# A minibinder against a DUF192 domain

The target, a DUF192 domain-containing protein from Comamonadaceae: MNLPRLILTLAESRIEALVARSEEDREQGLMECRSLGPDEGMLFVQDEAKEACFWMKDTPLDLSVAFIDEQGRILNVEDMEADSLESKCAAGPARYVLEMRLGWFGEHGIRAGDTIEGLPPLEGVTPPASPAAAA

The starting minibinder, 69 residues long: RQVKRVKLTNEEAEELLKDGKKFIEYRKENGLEVKYIVFDGDSIYVNLEDGVVELSKKDPDKMIIHKKR

The predicted pose of the binder on its target:
Amino acid sequence: MNLPRLILTLAESRIEALVARSEEDREQGLMECRSLGPDEGMLFVQDEAKEACFWMKDTPLDLSVAFIDEQGRILNVEDMEADSLESKCAAGPARYVLEMRLGWFGEHGIRAGDTIEGLPPLEGVTPPASPAAAA
Amino acid sequence: RQVKRVKLTNEEAEELLKDGKKFIEYRKENGLEVKYIVFDGDSIYVNLEDGVVELSKKDPDKMIIHKKR
Repeated sequence: MNLPRLILTLAESRIEALVARSEEDREQGLMECRSLGPDEGMLFVQDEAKEACFWMKDTPLDLSVAFIDEQGRILNVEDMEADSLESKCAAGPARYVLEMRLGWFGEHGIRAGDTIEGLPPLEGVTPPASPAAAA
Repeated sequence: RQVKRVKLTNEEAEELLKDGKKFIEYRKENGLEVKYIVFDGDSIYVNLEDGVVELSKKDPDKMIIHKKR
């Protein structure tokens, strides 16, 4: 797993997250990852706000997953069992998804309705692709 | 990790999976409703009320039942 890493501060807790921005990286996720440190996770950055769905196929860790809108508000938090084929989805239009070890959010007093600060800016705000196309 | 749900009615799922006779019999015998499906590689994962059924696209009678719990 050679994804970029980012340090985030969420509700006074510091975490280190792998960052998945491309569709390919988001589909791979923490697949075949056998361990995470207590404050390590993965941040998924969506191309657009949507009711994204996640599953645990080939993911041998129990995780808690927070679905987060573009304002940083947690829509819902789901606990997901290692290797489970049942998917869970955002309760509304999520722009970020954060996977942490099972129970991490509850242990840090973070729940649906809370707003998380420090999330990276959305990738899609670029200058118009403009006249540089092909030339 | 991210996945795409395809939501189908029971009728739509049976038409899509009509070559999977074992699956059709299993769902009917147990009175199970299809919630959605997920495609991943050669496999089709049919989400039912109490579990997931895995089918092969190349051999739809290759069926693995994954019960919740």

The site centers on target Cys53, Phe54 and Trp55. It extends to target Arg26, Glu27 and Met31, and to a target loop bearing Leu85, Glu86 and Ser87. The binder's N-terminal residues, Arg1, Gln2 and Val3, make backbone hydrogen bonds with the target, while its strands present side chains to target Trp55 and Leu85.

Nothing here is measured experimentally; structures and binding effects alike are computational predictions. Each candidate is made from, and compared with, the best design so far, called the incumbent. Substitutions always refer to the binder.

## The binder's body and N-terminal segment

Predicted affinity following G20Y turns out higher, and this candidate becomes the incumbent. Neither glycine nor tyrosine at this loop position keeps contact with the target, so the contacts do not explain the gain.

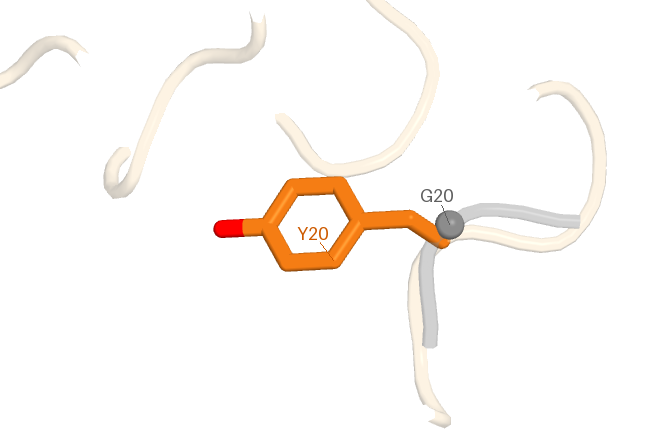
G20Y, with the old side chain gray and the new one orange; target residues, blue in close-ups, are too distant to appear here. These views use one predicted model apiece and draw its polar contacts as dashes; the discussion ignores those that don't recur across predictions.

When R5Q is applied, binding should weaken, so the incumbent stays. In the N-terminal loop, Arg5 rests against target Cys53 and Cys89 and hydrogen-bonds to both the backbone and side chain of target Ser87. The shorter glutamine loses the Cys89 contact and the backbone bond, which suggests that reach matters here.

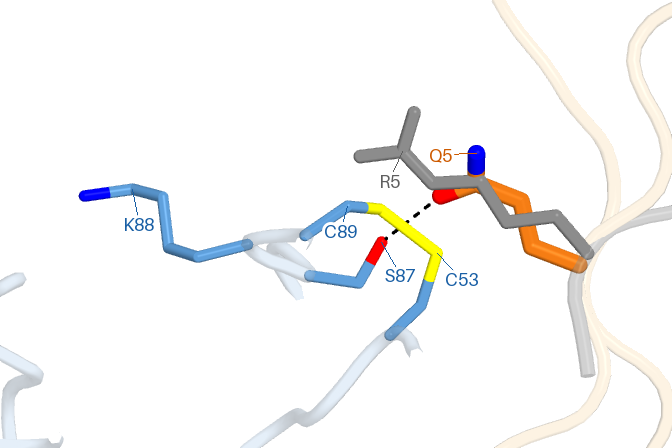
R5Q beside target Cys53, Ser87, Lys88 and Cys89.

The combination of V3F, K68E and R69F is predicted to be strongly unfavorable for binding and is dropped. Phe3 keeps valine's contacts and extends to target Ser87, whose backbone loses its bonds to binder Arg5 and Tyr36, perhaps through crowding. At the binder's other end, Glu68 gives up a marginal contact with target Glu86, and Phe69 trades a salt bridge with target Glu81 for packing against that same Glu86. The three effects cannot be separated.

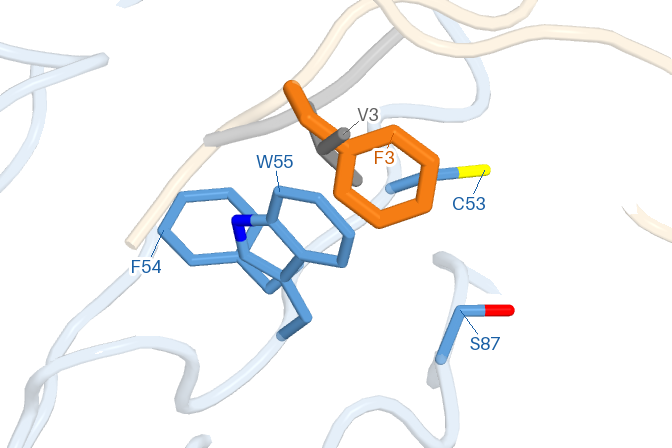
V3F with target Cys53, Phe54, Trp55 and Ser87.

The thing to know about R1F is that it greatly weakens the modelled interaction, so Arg1 stays. Arginine hydrogen-bonds to the backbones of target Glu27 and Lys57, while its own backbone bonds to target Glu99. Phenylalanine packs into the same region and keeps the backbone pairing with target Trp55, but those other bonds disappear. A ring with no hydrogen-bond donors seems a poor substitute.

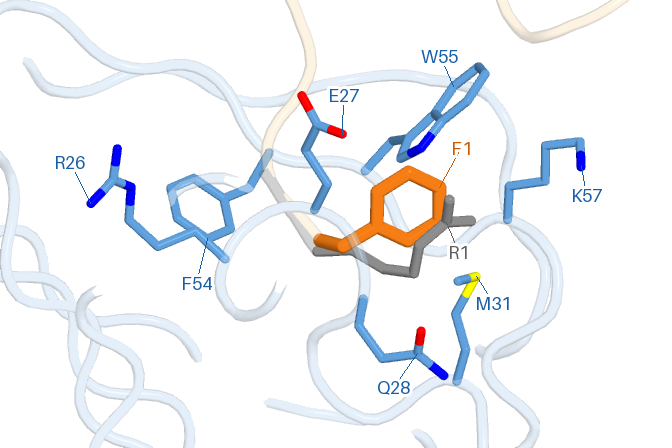
R1F among target Glu27, Met31, Trp55 and Lys57.

In summary, R5E with H66Y is a large predicted setback and is not kept. Glu5 retains only the contact with target Cys53, and binder Tyr36 loses a bond to target Ser87. On the fourth strand, Tyr66 meets target Leu85 as histidine does. A carboxylate cannot replace arginine as a donor, a plausible cause, although Tyr66 may contribute.

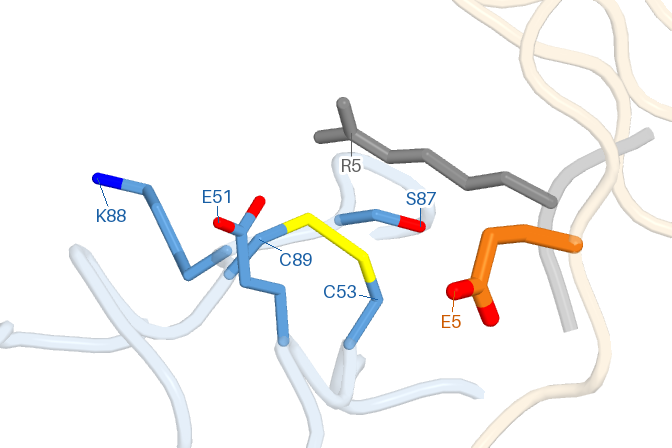
R5E near target Glu51, Cys53, Ser87 and Cys89.

Computed affinity following R5W and V52S turns out much lower, leaving the incumbent in place. Trp5 lies against target Glu51 and Cys53 but lacks arginine's bonds to target Ser87. On the third strand, Ser52 only grazes target Leu85, where valine packs. Lost polar bonds and lost hydrophobic contact may both count.

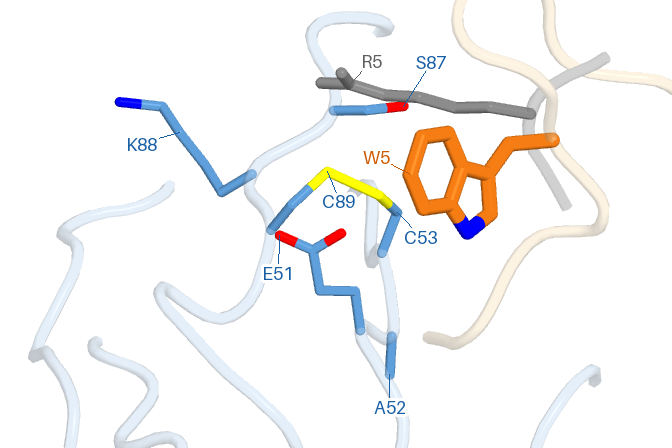
R5W with target Glu51, Cys53, Ser87 and Cys89.

## Around target Leu85 and Trp55

With Y26F, S56D and H66K applied, binding should weaken sharply, and none is carried forward. Binder positions 26, in the second helix, and 56, in the third strand, have no lasting target contact before or after. Lys66 still lies against target Leu85, and the backbone of binder Lys68 gains a bond to target Ser84. These contacts leave the loss unexplained.

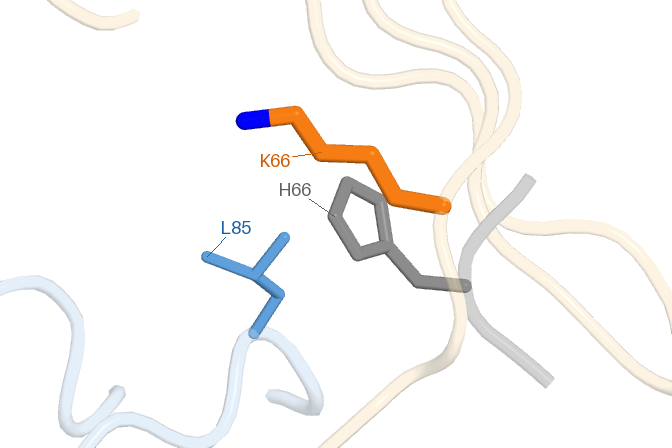
H66K next to target Leu85.

R1Q together with Y45S is highly unfavorable for predicted binding and is discarded. Gln1 keeps the bond to the backbone of target Lys57 but loses those to target Glu27 and Glu99. On the second strand, Tyr45 spans target Trp55, Lys57 and Leu85, a surface that serine hardly reaches. Binder His66 also loses that leucine, though binder Glu54 now meets it. Either shortened side chain could be responsible.

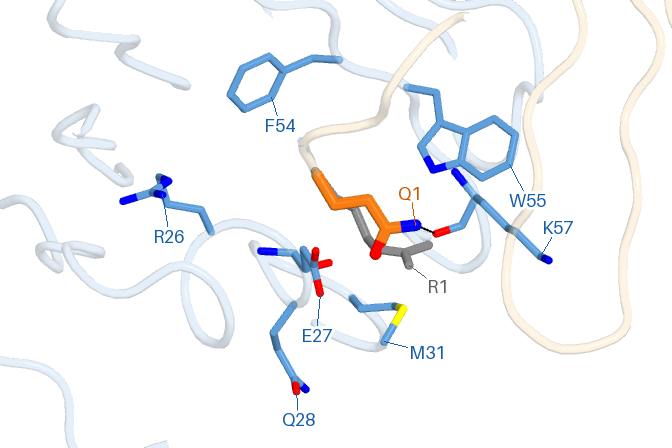
R1Q among target Glu27, Met31, Trp55 and Lys57.

What matters about V3T with Y45H is that the pair weakens the predicted interaction, so the incumbent stands. Thr3 preserves valine's contacts and adds a bond to the backbone of target Cys53. His45 keeps tyrosine's partners, but binder Val52 loses target Leu85. Both replacements are more polar, and the cost of burying them may outweigh the added bond.

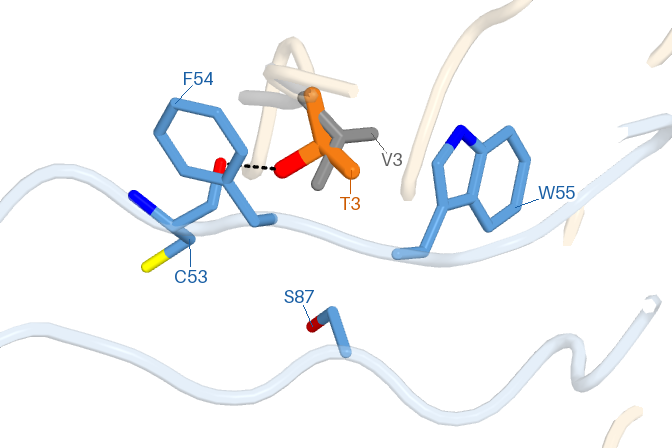
V3T against target Cys53, Phe54, Trp55 and Ser87.

For Q2L with R5Y, the prediction is a major setback, and neither is retained. Leu2 keeps the backbone pairing with target Arg26 but cannot make glutamine's side-chain bonds to target Arg26 and Gln46. Tyr5 bonds to the backbone of target Glu51 while giving up target Ser87 and Cys89. Both positions lose their original polar partners, so either may bear the cost.

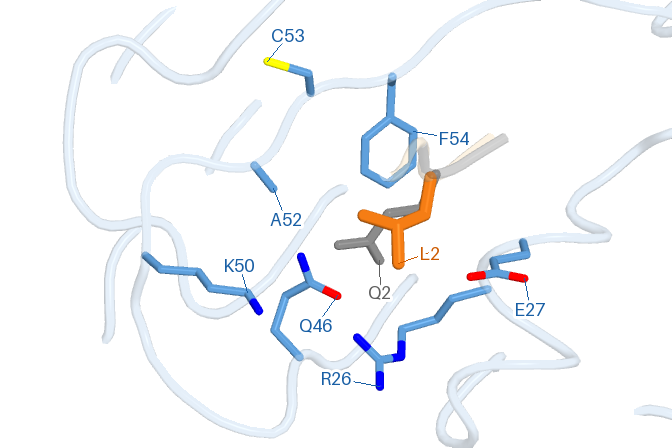
Q2L with target Arg26, Glu27, Gln46 and Phe54.

## The first strand and the supporting fold

Predicted affinity following R5Q and V38L comes out higher, and both enter the incumbent. Gln5 again contacts target Cys53 and Ser87. On the first strand, Leu38 keeps valine's contact with target Trp55 and also reaches Ser87, while binder Tyr36 swaps a hydrogen bond to that serine for packing. Because R5Q alone loses on the same background, the gain points to Leu38, whose extra length probably fills the interface better. V38L without R5Q is untested.

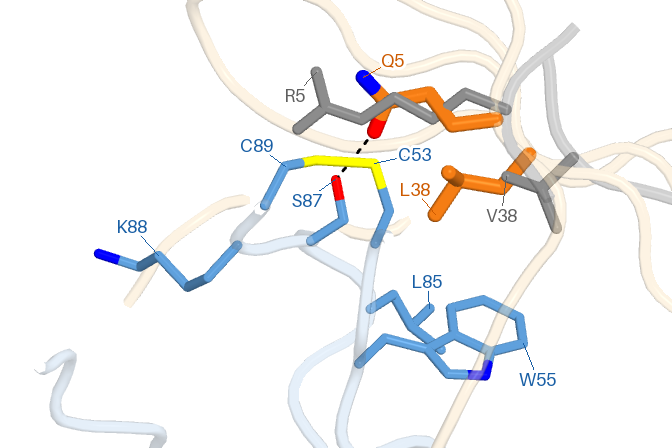
R5Q and V38L with target Cys53, Trp55, Leu85, Ser87 and Cys89.

When N10E is introduced, binding is expected to weaken greatly, so Asn10 remains. Neither residue at this position in the first helix holds a target contact, and the only interface change is that binder Tyr36 stops packing against target Ser87. That hardly accounts for so large an effect.

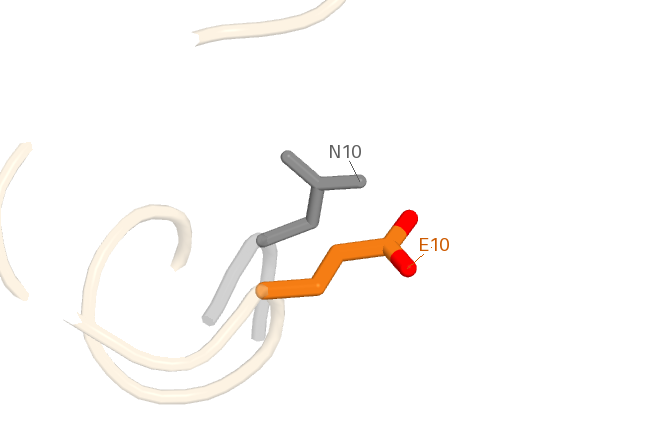
N10E, with no target residue near enough to draw.

L38R with V52H is computed to be very unfavorable for binding and is set aside. Arg38 stays against target Trp55 and adds bonds to target Ser87 and the backbone of target Leu85. However, His52 only brushes that leucine, binder His66 loses it, and binder Tyr36 loses its hold on the serine. The new bonds apparently fail to repay the disturbed packing, though neither substitution is tested alone.

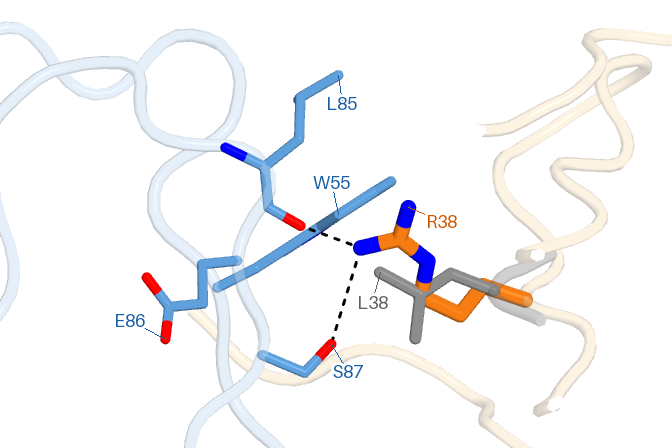
L38R beside target Trp55, Leu85, Glu86 and Ser87.

Taken together, I37V, D50G and G51V are a predicted improvement, and all join the incumbent. They sit in the first strand, a loop and the third strand, respectively, without persistent target contact before or after. Elsewhere, binder Lys68 gains packing against target Glu86, and binder Arg69 bonds to the backbone of target Ala82. The fold may present its C-terminus better, but no single substitution can take the credit.

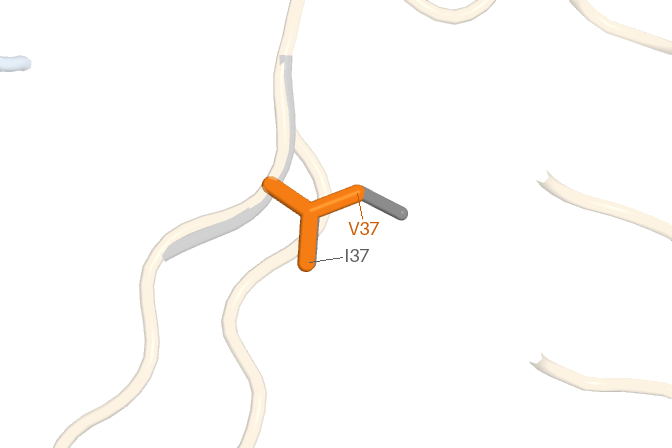
I37V, with no target residue within drawing distance.

## The N-terminal residue

Expected affinity following R1W and L38M is far lower, and the incumbent is unchanged. This candidate cannot be placed reliably on the target, so its contacts are unknown. It replaces both the hydrogen-bonding Arg1 and the leucine lying against target Trp55 and Ser87, and either change might disrupt the fit.

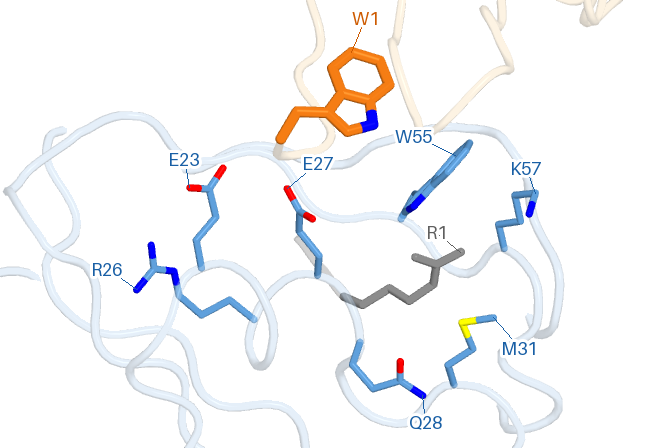
R1W laid onto the earlier design's pose, near target Glu23, Glu27, Met31, Trp55 and Lys57.

When R1T is applied, binding should weaken substantially, so Arg1 is kept. Thr1 still bonds to the backbones of target Glu27 and Trp55 and adds another bond to that tryptophan, but loses target Lys57 and Glu99. Alongside the other replacements here, this suggests that the position needs arginine's combination of length and hydrogen-bond donors.

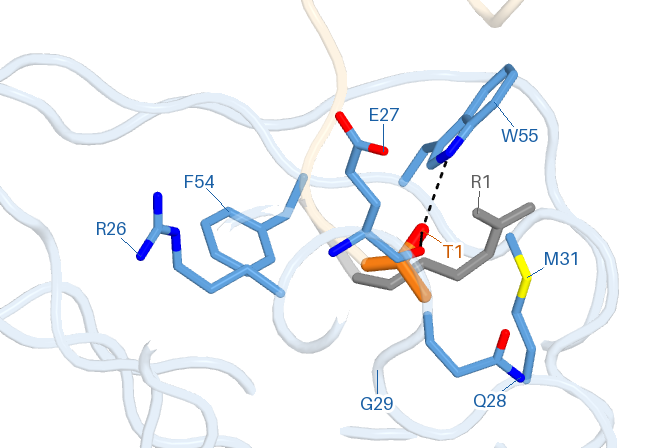
R1T among target Glu27, Gln28, Gly29, Met31 and Trp55.

## The interface as a whole

The best design overall: RQVKQVKLTNEEAEELLKDYKKFIEYRKENGLEVKYVLFDGDSIYVNLEGVVVELSKKDPDKMIIHKKR

It carries R5Q, G20Y, I37V, V38L, D50G and G51V. Its predicted binding is far better than that of the starting design, and its interface is modelled with confidence.

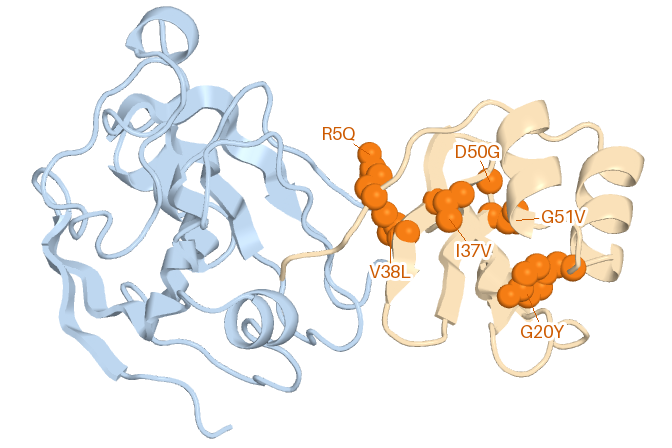
The final complex, with the target pale blue, the binder pale orange and side chains that differ from the start as orange spheres.

The predictions favor an N-terminal segment that pairs with the target's backbone. They prefer Arg1 for reach and hydrogen bonding, despite the like charge of nearby target Lys57. On less direct evidence, they also favor polar Gln2 against target Arg26 and Gln46, and small, nonpolar Val3 against target Cys53 to Trp55. Binder position 5 does best with a side chain that bonds to target Ser87: arginine, or glutamine when accompanied by Leu38.

On the binder's strands, the favored arrangement covers target Trp55 and Leu85 with aliphatic Leu38 and Val52 and the rings of Tyr45 and His66. Around them, binder Asp40, Lys68 and Arg69 form salt bridges with target Lys57, Glu86 and Glu81, respectively. The predictions discourage aromatic residues at binder positions 1, 3 and 5 and more polar ones at 38, 45 and 52, although most of that evidence comes from combined substitutions. Positions without target contacts should not be assumed neutral, since changes there move predicted binding in both directions.